User: My target is the PB1 domain of the auxin-responsive protein IAA9 from japonica rice.

Its sequence: ANYVKVKKEGDAIGRKVDLALHSSYDELAATLARMFPTNDHQGEKKMANDDHGDAAGPVVTYEDGDGDWMLVGDVPWDDFARSVKRLKILG

The starting nanobody: QVQLQESGGGLVQPGGSLRLSCAASGSISRILSTGWYRQPPGKQREWVATITRRGEIDYADSVKGRFAISRDNAKNTVYLQMNDLKPEDTAVYYCNAIMRSGTSWGQGTQVTVSS

Predicted starting complex, target first:
Amino acid sequence: ANYVKVKKEGDAIGRKVDLALHSSYDELAATLARMFPTNDHQGEKKMANDDHGDAAGPVVTYEDGDGDWMLVGDVPWDDFARSVKRLKILG
Amino acid sequence: QVQLQESGGGLVQPGGSLRLSCAASGSISRILSTGWYRQPPGKQREWVATITRRGEIDYADSVKGRFAISRDNAKNTVYLQMNDLKPEDTAVYYCNAIMRSGTSWGQGTQVTVSS
């Protein structure tokens, strides 16, 4: 087991994800989508563009082994899985 | 993209206060989160505080109760109010901004707390 705390911005209570059950960012994204479902039927139809930062939906960040907050997906999965301390979902 | 400029550092006695500023320019509407970090002499950079675009705030345990992060959207500036400063707060302080496209960092501002 490799549990990592995850908190979504605006939620009072955090959750945990067992990274040992995951081998890719796609698998992690699927787990997070199940844990933090959206109720917005039009969410995937919002335009993703650079002038409206929240239009592209939530962004997942993590605290790395050095304590820096980084974007999930910035390094290969194995490096991420070894270094991540906790996750925060923005937006 | 986004450029960040820190200011407000300086020399202060223990127990004193300083307010750091992180002024943002460029594509500032893309910023999702702004953070403060510090690098003490001879040590690794460490996280200090974060404020998200929606206003959610978090602090490292070592600064809770002494430091306060805030934001002035009219000036596109994030502040770090540092009170009850201690010698161990001596560091170069950096701000960063997290966007969907990546992160941007400022150049740093020196804070020295010395008796």

What is the site like?

Model: It is mostly strands, where the target's hydrophobic V59, W69, L71 and L90 lie among charged residues such as E9, D68, R86 and K88. All structures here, and all verdicts on binding, are computed rather than measured. Numbering is sequential along each chain, without an antibody scheme.

User: T52 in the binder's CDR2 rests against target E9 and hydrogen-bonds to it. How does T52->I change binding?

Model: It is predicted to erode binding severely, and no reliable pose emerges. Isoleucine replaces the hydroxyl with a bulkier, oily group, which probably suits the neighboring carboxylate poorly.

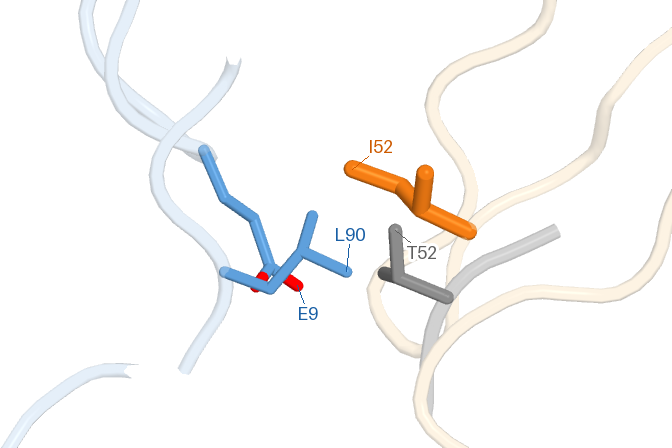
T52->I is shown with the old side chain gray, the new one orange, and target E9 and L90 blue. Throughout, dashed lines are the polar contacts of just the one model drawn; the text goes by what most predictions agree on, which may be fewer bonds.

User: Binder N96, in CDR3, only grazes target W69. How does N96->F rank against the starting design?

Model: Far below it, with no dependable predicted pose. There may be too little room for a ring, though that faint contact cannot settle the cause.

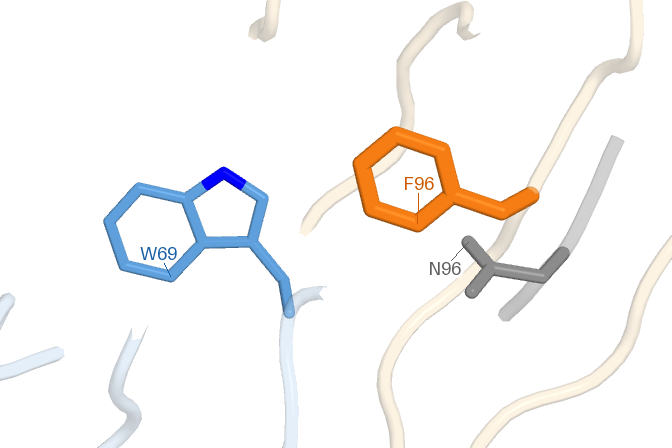
N96->F is shown with target W69.

User: In CDR1, L32 lies against target V59, and S33 brushes target L90. With L32->K and S33->M, does the binder hold on as well?

Model: No, it is predicted to hold on far less well, and its placement becomes uncertain. A charged lysine against valine is a plausible cause, but this mutant cannot separate the two mutations.

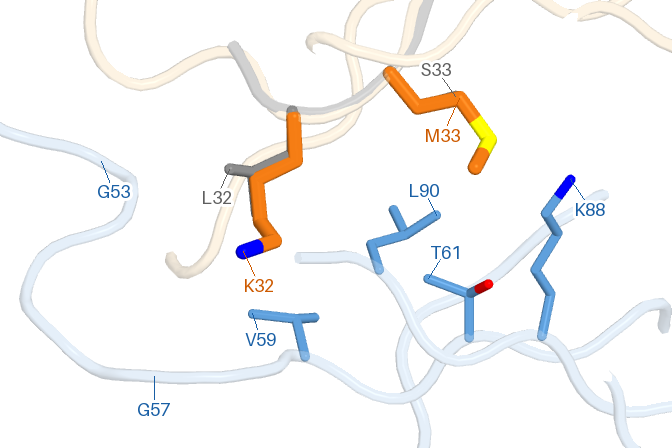
L32->K and S33->M are laid onto the earlier pose, near target V59, T61, K88 and L90.

User: Binder T52 hydrogen-bonds to target E9, while I98 in CDR3 nestles against target T61, W69 and L71. Do T52->N and I98->F improve binding?

Model: No, predicted binding declines sharply, leaving no convincing pose. Asparagine may misplace the hydrogen bond, or phenylalanine may crowd a spot that isoleucine fits.

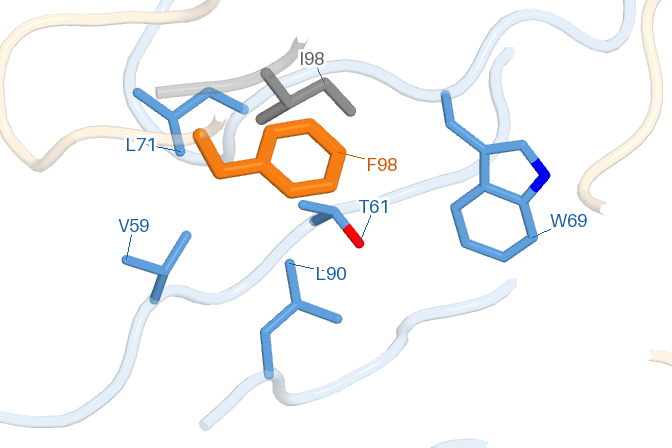
I98->F is shown among target V59, T61, W69, L71 and L90.

User: G55 in CDR2 skims target E9, and M99 in CDR3 skims target L71. What do G55->A and M99->T do to binding?

Model: They leave predicted binding about as is, so the starting design stays. Binder A55 has no steady target contact and T99 still only skims L71, suggesting that both positions are peripheral.

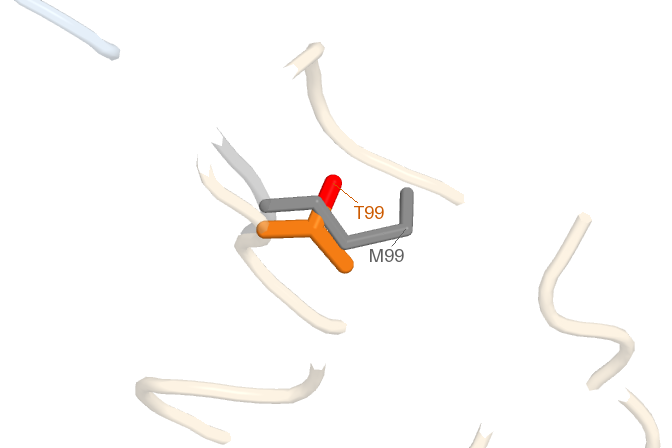
M99->T is shown with no target residue close enough to draw.

User: I28 in CDR1 has no steady target contact, and T50 in CDR2 just reaches target W69. Where does a mutant with I28->V and T50->Y rank?

Model: Above the starting design in predicted binding, so it becomes the best design so far. Binder Y50 packs against target W69, and binder T52 gains contact with target L90. Since V28 still makes no steady contact, aromatic packing is the likelier explanation, although neither mutation is tested alone.

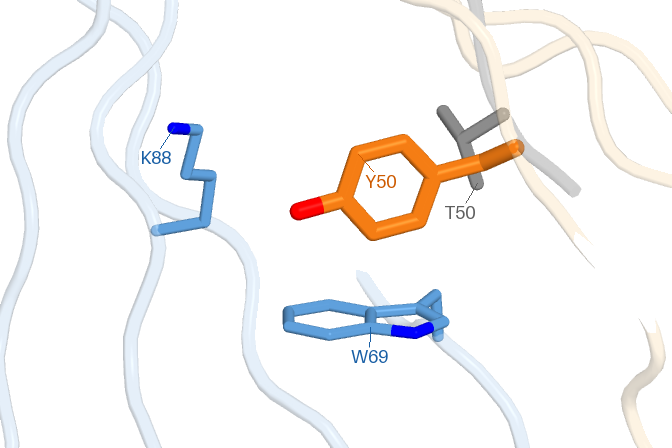
T50->Y is shown with target W69 and K88.

User: R54 in CDR2 leans on target E9 and hydrogen-bonds to it through its own backbone. G102 in CDR3 grazes target L71. Is the hold as good with R54->L and G102->W?

Model: No, the predicted hold is weaker than in the best design so far. Leucine keeps both contacts with E9, and tryptophan still only grazes L71, so the contacts don't explain the decline. Losing positive charge near a glutamate is one possibility.

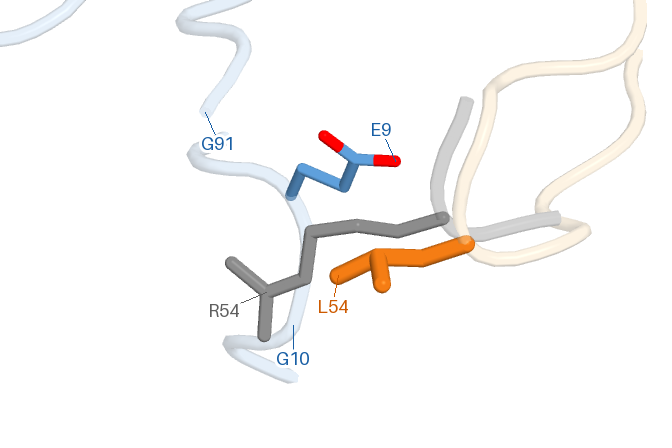
R54->L is shown with target E9, G10 and G91.

User: Binder S33 makes only glancing contact with target L90. Does S33->M alone improve binding?

Model: Yes, predicted binding improves, and M33 joins V28 and Y50 in the best design so far. Methionine reaches target W69 and L90, probably covering hydrophobic surface that serine is too short to reach. That casts suspicion on L32->K in the earlier pair, although that mutant also lacks V28 and Y50.

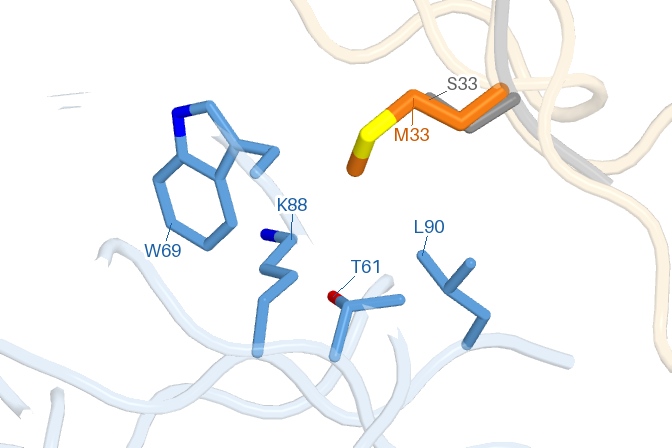
S33->M is shown among target T61, W69, K88 and L90.

User: E56 in CDR2 touches target E9, hydrogen-bonds to the backbone of target G10 and forms a salt bridge with target K88. How does E56->W change binding?

Model: It erodes predicted binding badly. Tryptophan lies against E9 and G10, but the hydrogen bond and salt bridge are gone. Elsewhere, binder M33 replaces I98 against target T61, and binder R54 meets target G91. Packing apparently cannot make up for the lost polar bonds.

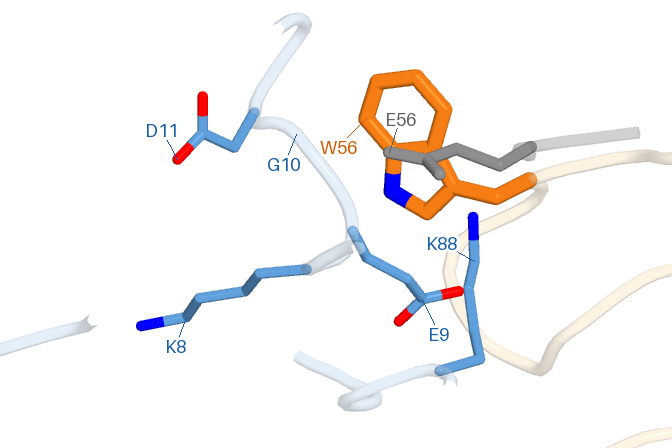
E56->W is shown with target E9, G10 and K88.

User: D58 in CDR2 forms a salt bridge with target R86. R100 in CDR3 lies on target A56 and V59 and hydrogen-bonds to the backbone of target G57. How do D58->W and R100->H rank together?

Model: Far below the best design so far, with no trustworthy predicted pose. Tryptophan removes the charge that pairs with R86, and histidine lacks arginine's reach, so either could be responsible.

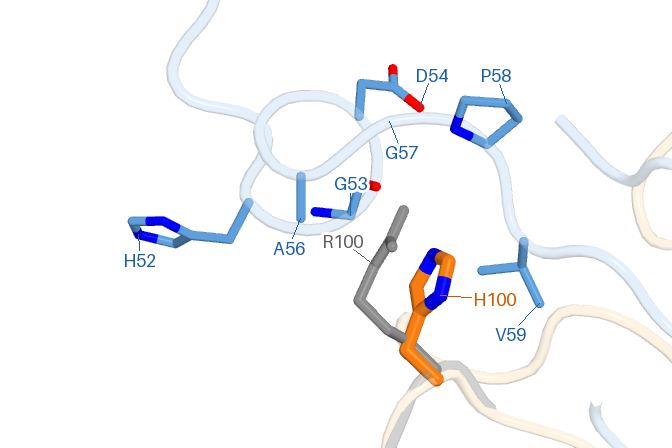
R100->H is laid onto the earlier pose, near target A56, G57, P58 and V59.

User: In the best design so far, binder R54 has its packing and backbone bond with target E9, plus a hydrogen bond to the backbone of target G91. Does R54->H hold on as well?

Model: Yes, about as well in the prediction, so R54 stays. Histidine keeps the contacts with E9, adds a side-chain hydrogen bond to it, and rests against G91. It seems an even trade, suggesting that a full positive charge is unnecessary here.

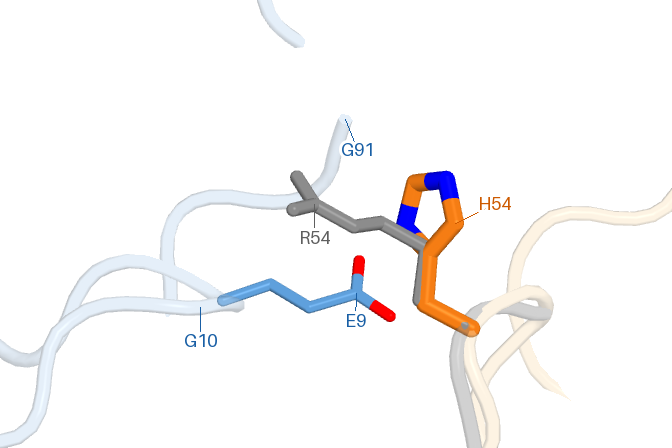
R54->H is shown with target E9, G10 and G91.

User: Binder E56 pairs with target K88 and contacts target E9 and G10. Does E56->K improve binding?

Model: No, predicted binding declines steeply, and the binder has no settled placement. Reversing the charge likely turns attraction to K88 into repulsion.

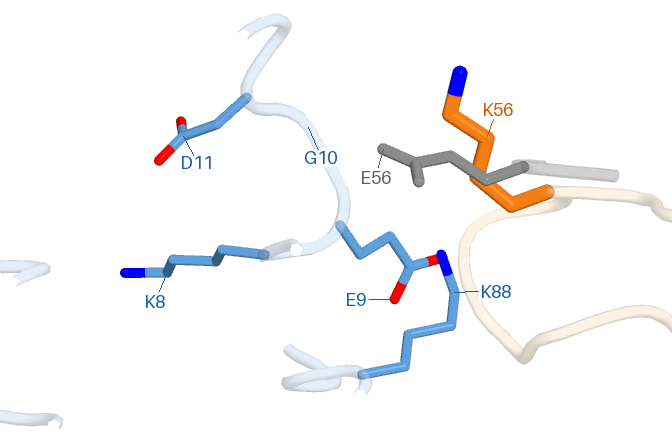
E56->K is shown with target K8, E9, G10, D11 and K88.

User: Binder L32 now touches target V59 and L90, while T103 in CDR3 brushes target L71. What is the effect of L32->F with T103->F?

Model: Predicted binding stays about the same, and neither is kept. Binder F32 covers target G53, V59 and L90, binder F103 meets target M70 and L71, and binder R53 gains a salt bridge with target D54. The contacts don't explain why these additions bring no benefit.

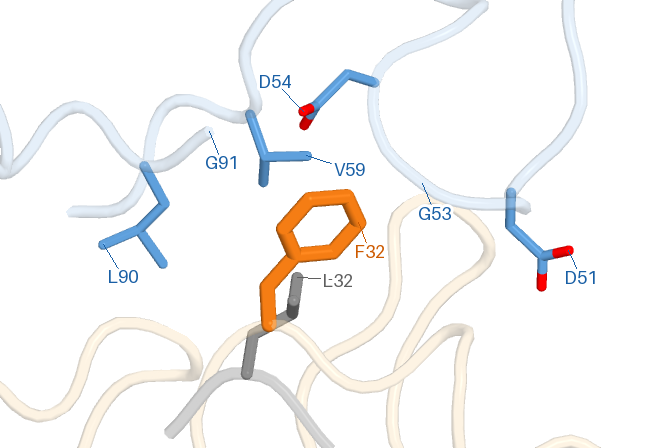
L32->F is shown with target G53, D54, V59 and L90.

User: Binder D58 pairs with target R86. Where does D58->I rank?

Model: Far below the best design so far in predicted binding, without a credible pose. This time the aspartate is replaced alone, which supports the idea that its salt bridge anchors the binder.

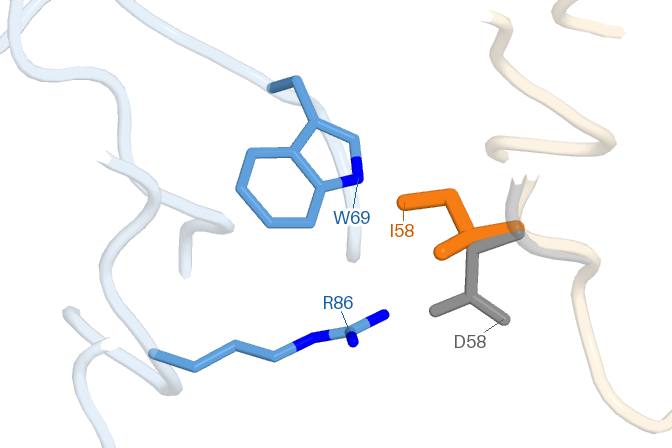
D58->I is laid onto the earlier pose, near target W69 and R86.

User: Binder E56 reaches target E9, G10 and K88. Does the shorter side chain of E56->D hold on as well?

Model: Yes, it is predicted to hold on even better, and D56 enters the best design so far. Aspartate keeps the E9 contact, the G10 hydrogen bond and the salt bridge, and also packs against K88. The shorter acid probably seats the same charge more snugly.

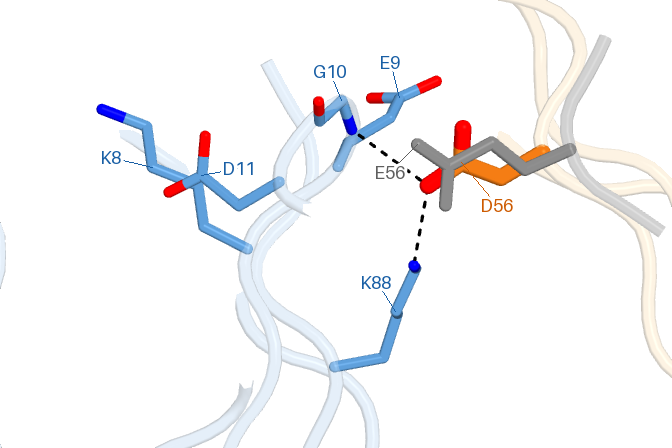
E56->D is shown with target E9, G10 and K88.

User: In that design, binder L32 rests on target V59. Does L32->F alone improve binding?

Model: No, predicted binding is on a par, so leucine stays. The ring touches target V59 and L90, and binder Q44 gains a hydrogen bond to target D66. Leucine seems to supply enough hydrophobic contact already.

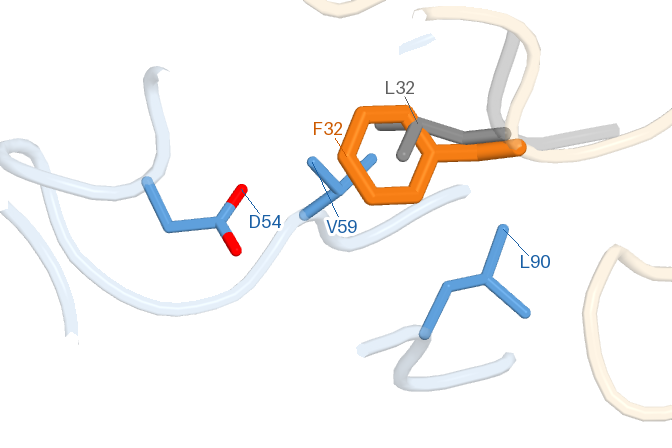
L32->F is shown with target D54, V59 and L90.

User: Binder T52 sits against target E9 and L90, hydrogen-bonding to E9, and binder G102 skims target L71. How do T52->E and G102->Y change binding?

Model: They are predicted to erode it greatly. Binder E52 still touches both neighbors and now packs and pairs with target K88, which binder Y50 also meets. However, it puts negative charge beside target E9, and binder D56 loses its salt bridge and its packing with E9 and K88. The new tyrosine only skims L71, so repulsion and competition for K88 are the likelier causes, though neither mutation is isolated.

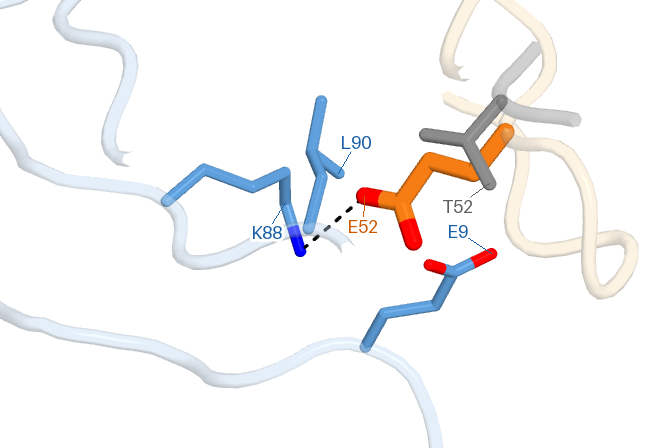
T52->E is shown with target E9, K88 and L90.

User: Which design is best overall?

Model: The one carrying I28->V, S33->M, T50->Y and E56->D. Its predicted binding is far better than the starting design's, and its interface is modelled with confidence.

Its sequence: QVQLQESGGGLVQPGGSLRLSCAASGSVSRILMTGWYRQPPGKQREWVAYITRRGDIDYADSVKGRFAISRDNAKNTVYLQMNDLKPEDTAVYYCNAIMRSGTSWGQGTQVTVSS

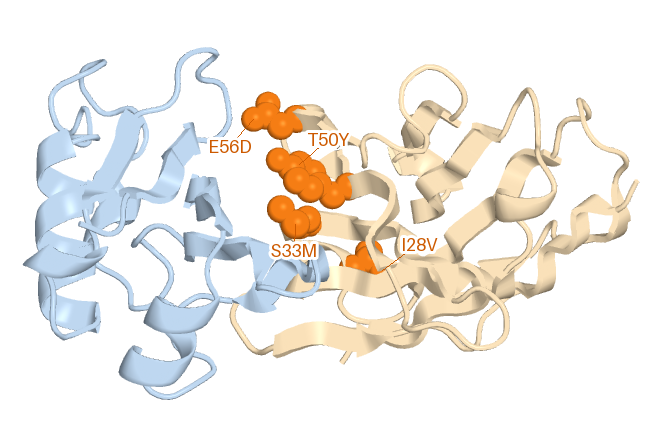
The whole final complex is shown with the target pale blue, the binder pale orange and the mutated side chains as orange spheres.

User: What does this target want from a binder?

Model: The predictions favor hydrophobic cover for target W69 and L90, from methionine at binder position 33 and probably tyrosine at 50. Binder I98 lies against target T61, W69 and L71, while leucine or phenylalanine at 32 covers target V59. The framework takes part too, though it is not varied: W47 and Y37 engage target W69, and R45 pairs with target D68.

Around that patch, they favor acids at binder 56 and 58 facing target K88 and R86, with aspartate preferred at 56. Beside target E9, they favor small, polar threonine at 52 and accept arginine or histidine at 54.

They disfavor replacing either acid with a hydrophobic residue, reversing the charge at 56, or giving up the threonine at 52. Lysine at 32, phenylalanine at 98 and histidine at 100 are suspect, though seen only in paired mutations. Extra aromatic contact at 32 and 103 brings no predicted gain.